# Substitutions at the interface of a nanobody and a DUF2795 protein

The target is a DUF2795 domain-containing protein from Labedella, possibly a single domain of it, and the binder is a nanobody (VHH).

Target sequence: MTGADDRETETTRYLDDIAVFARGIAFPAARSDLLLQAILAHATPRLIGELRSLPDSVFADADALRGALRDR

Starting nanobody: QVQLQESGGGLVQAGGSLRLSCAASGNTFSILATGWYRQAPGKEREFVASISRRGSTNYADSVKGRFTISRDNAKNTVYLQMNSLKPEDTAVYYCAVVTYNPGNPSGFDEYWGQGTQVTVSS

Backbone model:
């Protein structure tokens, strides 16, 4: 794997991690609910950091959450 | 630092009710959210319910309509009212909190109670 391939693999894994995380969430969910569950599940620092950066709002479903995280 | 003490577990027949308590002490004003988790023998720990500092609640699908999380700020205590209990609810129930800590790489600390056993007999 080249350095570019390693970065593509890391990005793909991050997107997969988001999908797995969102699957375990009972929606609608506030940012604080997402942080609680991510922190206690020992999610990656990247995912926790991205959740921390989200607006303090309520996310209606997994698609809304994935969209907000992907636009980062 | 935050210390958590669970209570209210026990043995109950199916269809019965229990109320769990999670009393917090220490730096309780730093708590962002409180959650209840449970772990049955041979299974992974699973989310049950949560309540945020602002009072927003969330529930696992398996307990919606049967369990209610609430908070008494004067007592620094979070409750889990469990109604219509089923044998499948048998587990050790843990409360947990997350607090803001900018000194930690994640930005947060987590604290767990010791757990309280709930056993639902048929």
């Amino acid at each position: 794997m080249t350095g570019a391939d390693d970065r593509e693999t890391e990005t793909t894994r991050y997107l997969d991690d988001i999908a797995v995380f969102a699957r375990g969430i009972a929606f609608p969910a506030a940012r604080s609910d997402l942080l609680l569950q991510a922190i206690l599940a020992h999610a990656t620092p990247r995912l926790i950091g991205e959740l921390r950066s989200l607006p303090d709002s309520v996310f209606a479903d997994a698609d809304a959450l994935r969209g907000a995280l992907r636009d980062r | 630092q935050v210390q958590l003490q669970e209570s209210g577990g026990g043995l109950v027949q199916a269809g019965g009710s229990l109320r769990l308590s999670c009393a917090a002490s220490g730096n309780t004003f730093s708590i962002l959210a409180t959650g209840w988790y449970r772990q049955a023998p041979g299974k992974e720990r699973e989310f049950v319910a949560s309540i945020s500092r602002r009072g927003s609640t969330n529930y696992a699908d398996s307990v919606k309509g049967r369990f209610t999380i609430s908070r008494d700020n004067a007592k620094n205590t979070v409750y889990l009212q469990m109604n219509s209990l089923k044998p499948e609810d048998t587990a050790v129930y843990y409360c947990a909190v997350v607090t803001y800590n900018p000194g930690n790489p994640s930005g947060f600390d987590e604290y767990w109670g010791q757990g309280t056993q709930v056993t639902v007999s048929s």

Numbering runs sequentially along each chain and follows no antibody scheme. The site on the target centers on a helix carrying the hydrophobic L35, L36, I39 and L40 and the polar S32, D33 and Q37. Around it lie the loop from A26 to A30, the loop residues H42 and D56, and another helical stretch bearing P45, I48 and R52.

Every structure here is predicted, and every effect is calculated from the modelled interface, not measured. Each variant changes the nanobody and is compared with the working design, the best one up to that point.

## 1. V98Y

V98Y, in CDR3, is disfavored by the calculation. The valine nestles against target L36, I39 and L40, a compact hydrocarbon side chain on a hydrophobic patch. With tyrosine, no reliable arrangement of the complex emerges, plausibly because the ring needs more room than the patch allows. Valine stays.

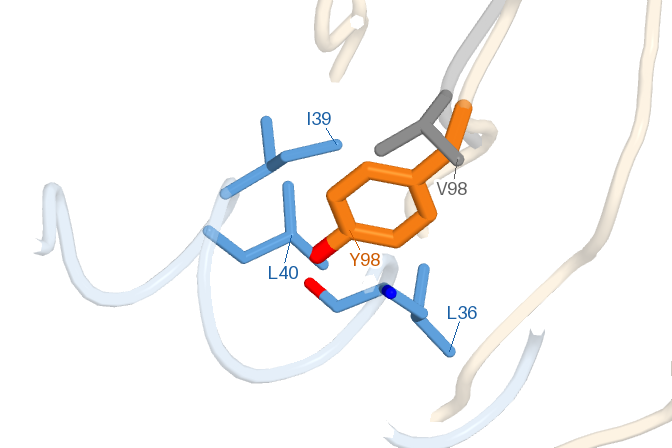
V98Y laid onto the earlier design's pose, with the old side chain in gray, the new one in orange and target L36, I39 and L40 in blue. In every panel, a dashed line is a polar contact in that particular model; the text goes by what most predictions agree on, which may be fewer bonds.

## 2. Y59M

Predicted binding is improved by Y59M in CDR2, which enters the working design. Tyrosine and the more flexible methionine both only graze target A26. Elsewhere, nanobody R45 loses its hydrogen bond to the backbone of target L40, so the contacts do not explain the gain.

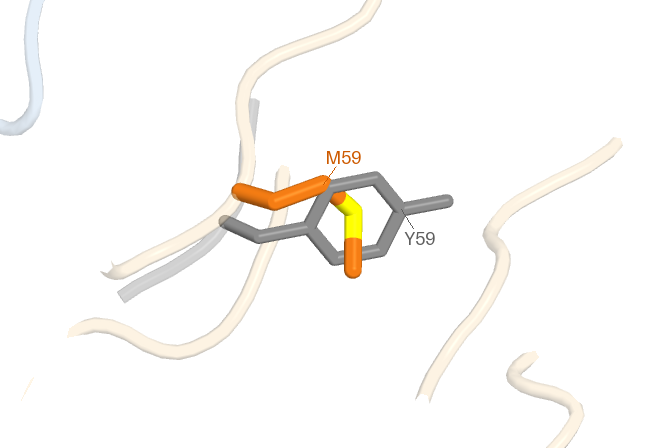
Y59M, with no target residue near enough to draw.

## 3. T57E

The CDR2 substitution T57E leaves predicted binding essentially unchanged. Threonine makes only marginal contact with target D33, as does glutamate. A new negative charge near an aspartate could be costly, but these side chains probably stay far enough apart. The working design keeps threonine.

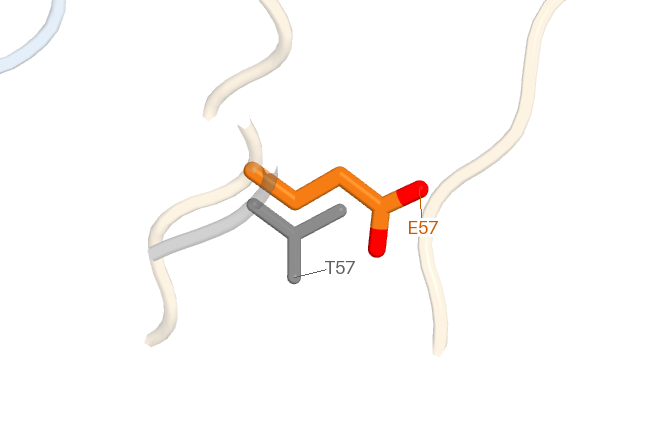
T57E, with no target residue within drawing range.

## 4. G35E

G35E, in CDR1, is strongly disfavored by the calculation. Glycine, which has no side chain, just brushes target L36, and the glutamate variant cannot be placed on the target with confidence. Crowding is a likely cause, perhaps worsened by burying a charge beside leucine. Glycine is retained.

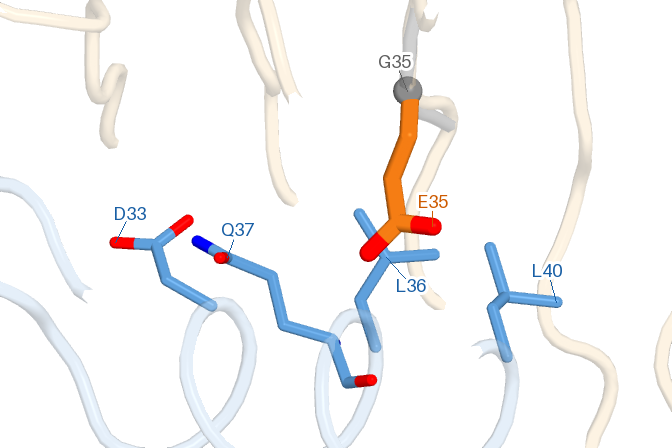
G35E superimposed on the earlier design's pose, with target D33, L36, Q37 and L40.

## 5. G35T

With G35T, predicted binding is greatly reduced. The glycine's faint contact with target L36 gives way to a complex too uncertain to interpret. Threonine is neutral and fairly small, so charge cannot account for both results here. Lack of space would, and glycine stays.

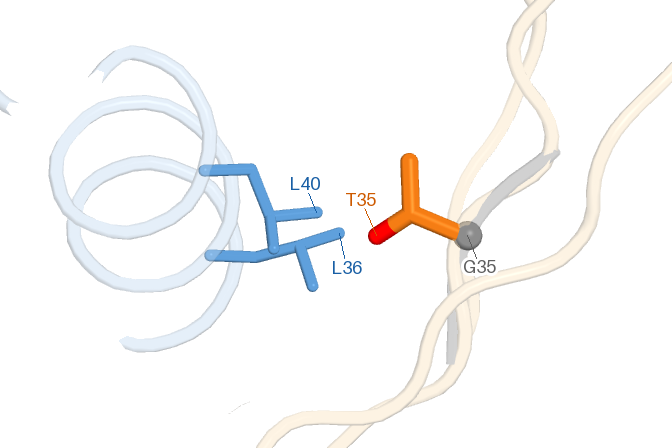
G35T laid onto the earlier design's pose beside target L36 and L40.

## 6. F108Y

The calculation favors F108Y in CDR3, and it is carried forward. Phenylalanine rests against target L35, I39, I48 and R52. Tyrosine keeps the contacts with the leucine and isoleucines but gives up R52. Its hydroxyl might suit the patch's solvent-facing edge, although no new hydrogen bond to the target appears to explain the gain.

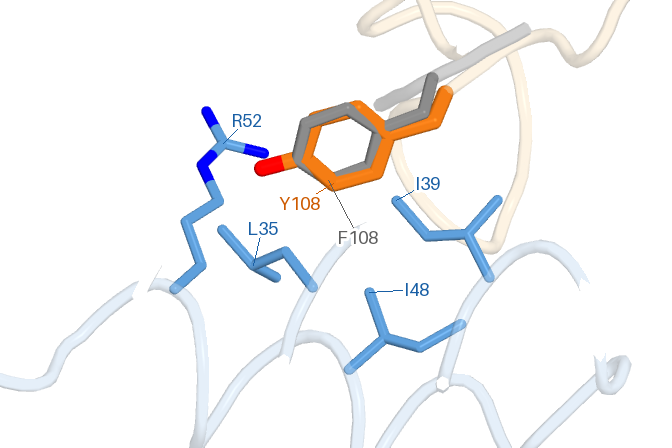
F108Y among target L35, I39, I48 and R52.

## 7. S56N

S56N, in CDR2, is neither favored nor disfavored by the calculation. Serine and asparagine both skim target A30, S32 and D33. Exchanging one small polar group for another seems to matter little in so loose a contact, and serine remains.

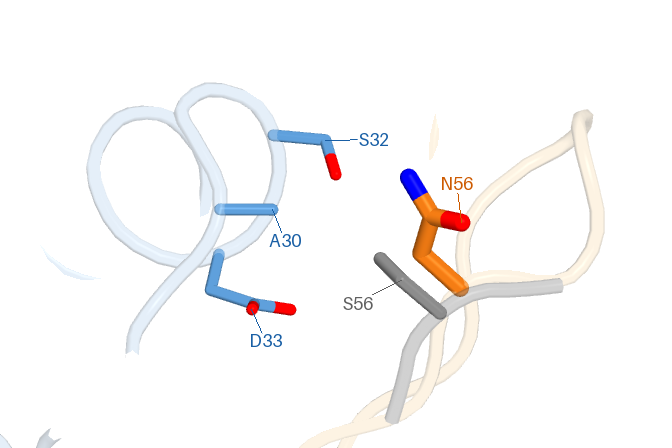
S56N near target A30, S32 and D33.

## 8. R54K

R54K in CDR2 improves predicted binding and joins the working design. Arginine is only just in reach of target D56, and lysine holds no consistent target contact in this model. The substitution preserves a positive charge near the aspartate, but the contacts offer no clear reason to prefer lysine.

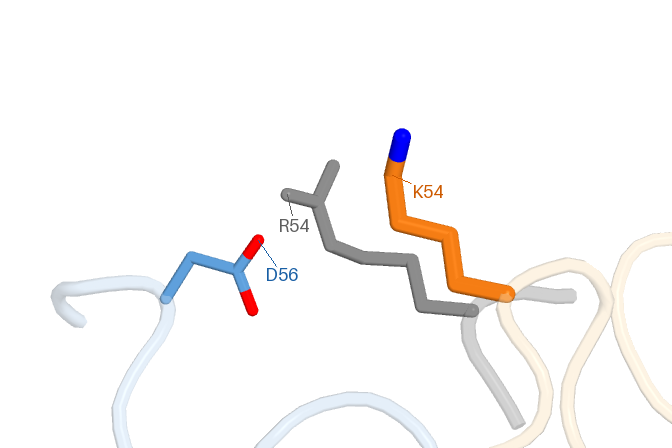
R54K and target D56.

## 9. S50I

Predicted binding is sharply reduced by S50I in CDR2. The serine, which hydrogen bonds to target D33 in the starting model, lies lightly against target D33 and L36 in the working design. Isoleucine yields no dependable pose, perhaps because it pushes a branched, nonpolar group toward the helix and its aspartate. Serine is kept.

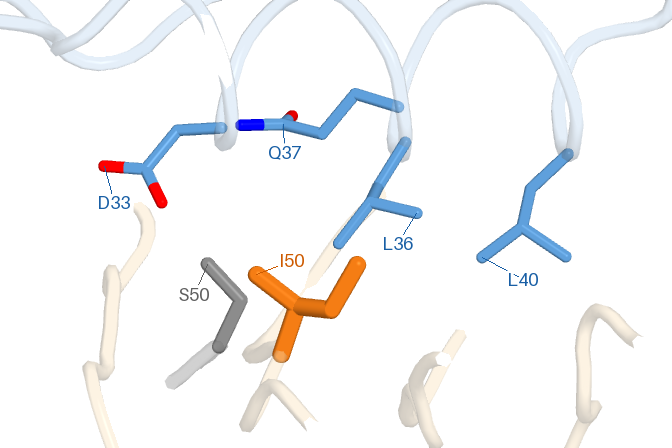
S50I with target D33, L36, Q37 and L40.

## 10. V98L

The calculation heavily disfavors V98L in CDR3. Valine fits against target L36, I39 and L40, whereas the leucine variant finds no convincing placement. Hydrophobicity alone is evidently insufficient. Leucine and tyrosine are both longer than valine and lack its branch next to the backbone, which suggests a tight limit on size and shape. Valine remains.

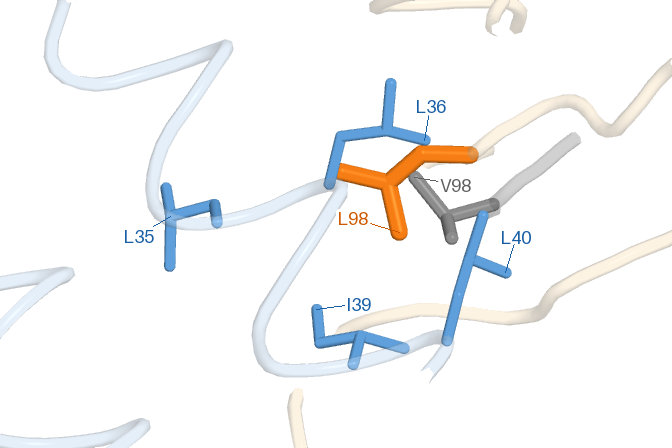
V98L beside target L35, L36, I39 and L40.

## 11. G35R

G35R in CDR1 greatly reduces predicted binding. Where glycine sits close to target L36, arginine comes with a different pose. It lies against target L15, hydrogen bonds to that residue's backbone and forms a salt bridge with target D16. Attractive contacts can thus belong to a poorer complex. Like glutamate and threonine, arginine probably cannot fit the original interface, and glycine is kept.

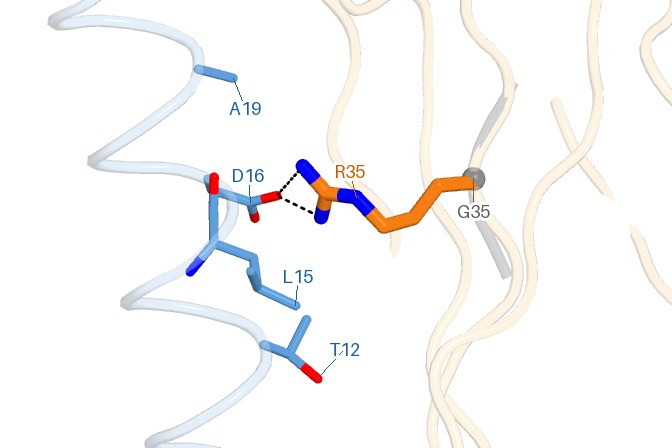
G35R, with the old binder laid onto the new pose, near target T12, L15, D16 and A19.

## 12. S52E

S52E, in CDR2, is disfavored by the calculation and is not adopted. Serine scarcely reaches target S32, while glutamate presses against it, and nanobody Y100 gains contact with target R52. The added packing does not explain the loss. One possibility is repulsion between the glutamate and nearby target D33.

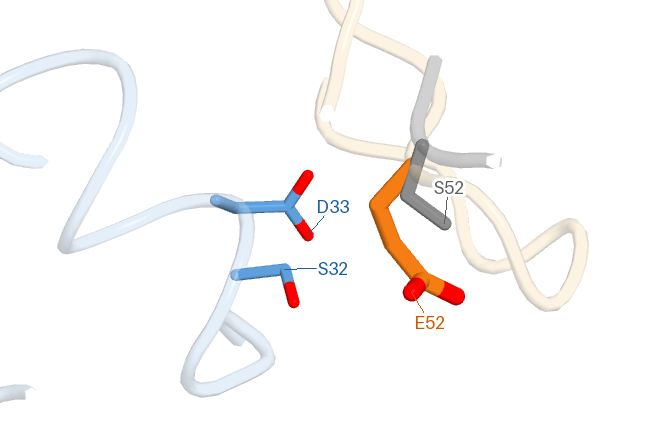
S52E next to target S32 and D33.

## 13. S106I

Predicted binding is about the same with S106I in CDR3. A backbone hydrogen bond between this position and target R52 is replaced by nonpolar contact with target P45, and nanobody N58 loses a hydrogen bond to target Q37. The gain and losses may roughly cancel. Serine stays in the working design.

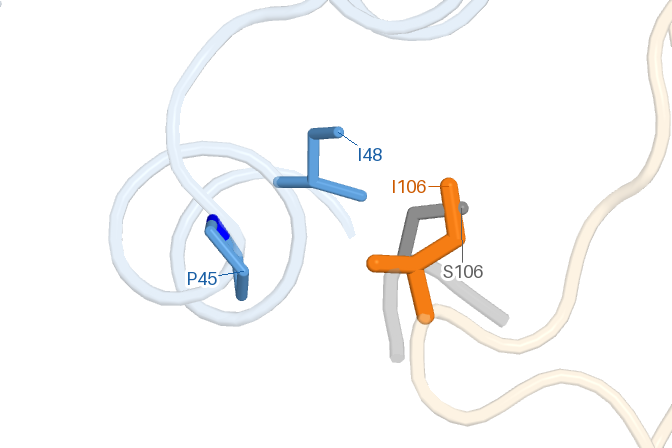
S106I with target P45 and I48.

## 14. N58W

N58W in CDR2 is strongly disfavored by the calculation. Asparagine hydrogen bonds to the target backbone at A26 and P28, also bonds to target Q37, and rests on target D33. Tryptophan instead lies against target I25 and Q37 in a shifted pose.

Nanobody L32 now meets target L36, and nanobody Y37 and S56 gain hydrogen bonds to the target's L40 backbone and D33, respectively. However, nanobody F47, A96 and V98 lose their respective contacts with target Q37, L40 and L36. The bulky ring seems both to break a polar anchor and to disturb the central packing. Asparagine is retained.

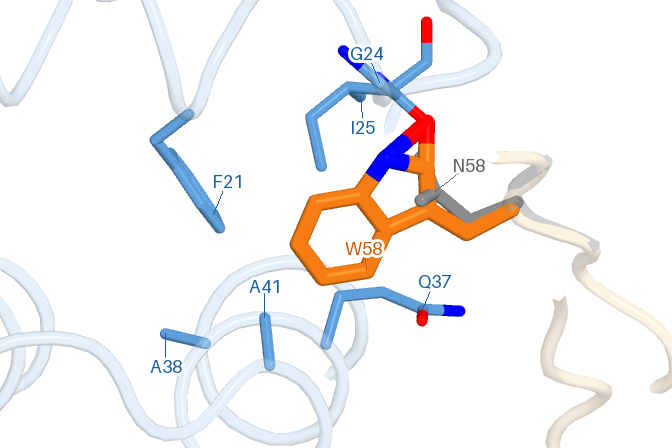
N58W, with the old binder laid onto the new pose, among target F21, G24, I25, Q37, A38 and A41.

## 15. Y108I

With Y108I in CDR3, predicted binding is much reduced. Tyrosine covers target I39 and I48 in the working design, but the isoleucine variant has no trustworthy pose. A shorter, branched side chain probably lacks the reach and flat surface of the ring. Tyrosine stays.

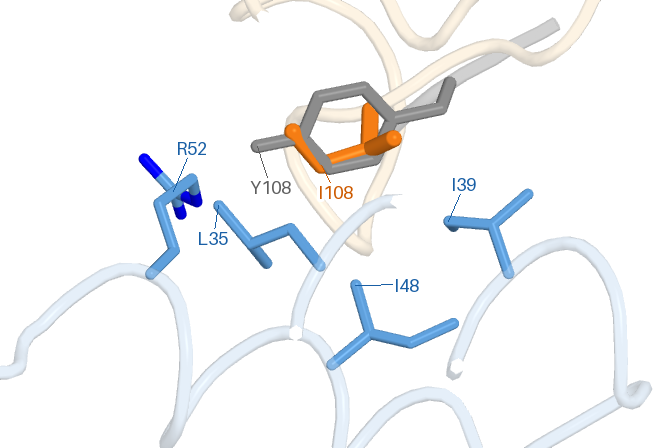
Y108I with target L35, I39, I48 and R52.

## 16. A96V

The calculation strongly disfavors A96V, at the base of CDR3. Both alanine and valine contact target L40. Nanobody N58 loses its hydrogen bond to target Q37, but that also happens with S106I at no net cost, so the contacts leave the large drop unexplained. The extra methyl groups may crowd the leucine. Alanine is kept.

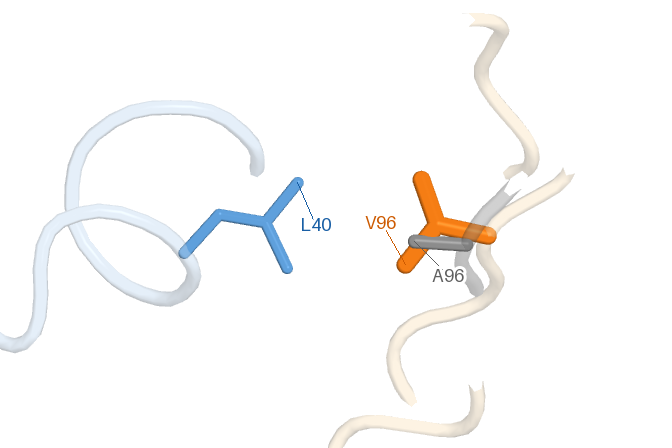
A96V against target L40.

## 17. A33S

Predicted binding is improved with A33S in CDR1, and the working design takes it up. Serine sits against target L36 just as alanine does. It adds polarity while staying small, but shows no hydrogen bond to the target, so the source of the gain is unclear.

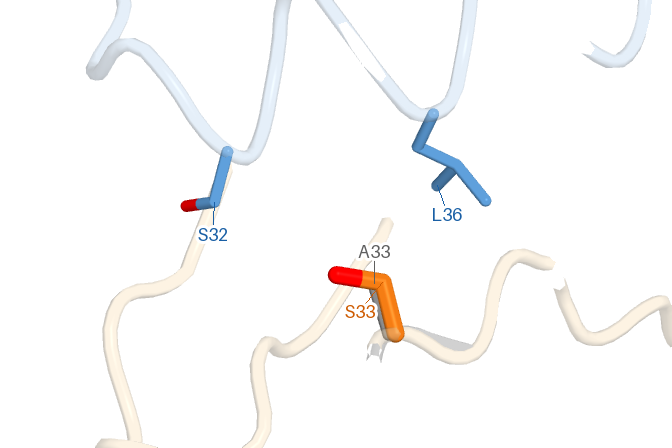
A33S beside target S32 and L36.

## 18. Y108L

Y108L in CDR3 reduces predicted binding by a wide margin. The tyrosine ring spans target I39 and I48, while leucine leaves the nanobody's placement uncertain. Since phenylalanine and tyrosine both support the complex and neither isoleucine nor leucine does, the aromatic ring appears to be what matters. Tyrosine is retained.

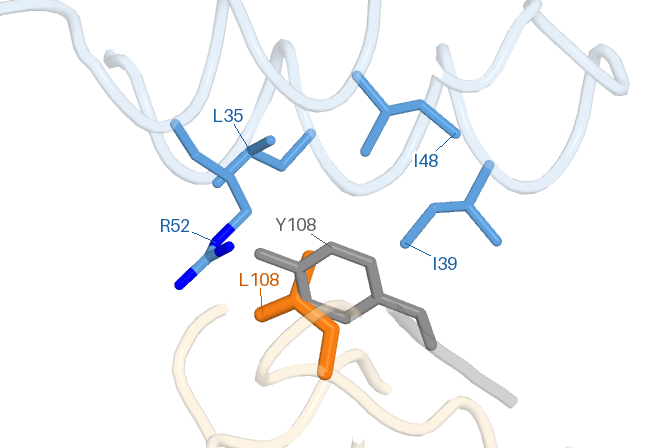
Y108L among target L35, I39, I48 and R52.

## 19. N58D

N58D, in CDR2, is heavily disfavored by the calculation. Asparagine hydrogen bonds to the backbone of target A26 and P28 and leans on target D33, whereas aspartate gives no reliable complex. Although nearly identical in size, aspartate cannot donate hydrogen bonds to backbone carbonyls and would bring a negative charge beside target D33. Together with N58W, this suggests a need for a compact, neutral donor. Asparagine stays.

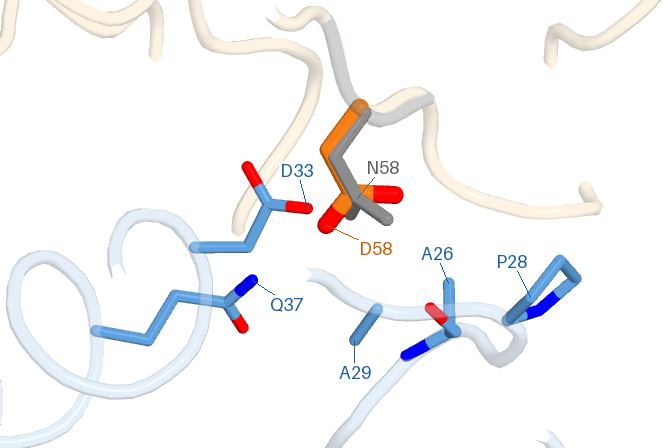
N58D laid onto the earlier design's pose, with target A26, P28, A29, D33 and Q37.

## The resulting design

The best design overall carries A33S/R54K/Y59M/F108Y. Its predicted binding is greatly improved over the start, and its interface is modelled with confidence. In this model nanobody K54 forms a salt bridge with target D56, a contact not seen when the lysine is first introduced.

Final sequence: QVQLQESGGGLVQAGGSLRLSCAASGNTFSILSTGWYRQAPGKEREFVASISRKGSTNMADSVKGRFTISRDNAKNTVYLQMNSLKPEDTAVYYCAVVTYNPGNPSGYDEYWGQGTQVTVSS

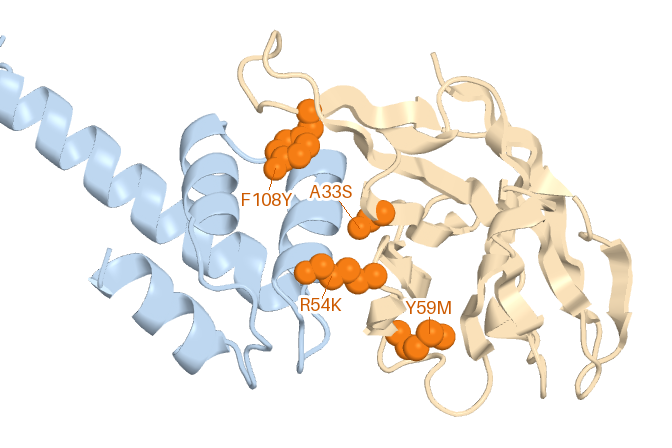
The whole final complex, with the target in pale blue, the binder in pale orange and the side chains that differ from the start as orange spheres.

## What this target wants from a binder

The predictions favor a close hydrophobic fit around target L36, I39 and L40. On the nanobody, small A96 and compact V98 meet this patch, framework aromatics Y37 and W112 flank target L40, and a small residue at 33, preferably serine, touches target L36. Nanobody position 108 calls for an aromatic ring over target I39 and I48, with tyrosine ahead of phenylalanine.

Around that core, the models favor the neutral amide of nanobody N58 for hydrogen bonding to the target backbone at A26 and P28. Nanobody F47, Y100 and E110 engage target Q37, R52 and H42, respectively, though no variant tests them. Lysine at nanobody position 54 and methionine at 59 are favored for less evident reasons, while the substitutions tried at 56, 57 and 106 make little difference.

The calculations argue against adding bulk at nanobody positions 35, 50, 96 and 98, replacing the ring at 108 with an aliphatic chain, putting a large ring at 58, or placing an acid at 52 or 58 near target D33. Small residues with little contact, such as nanobody G35 and S50, are best left in place, probably because they leave room for the target helix.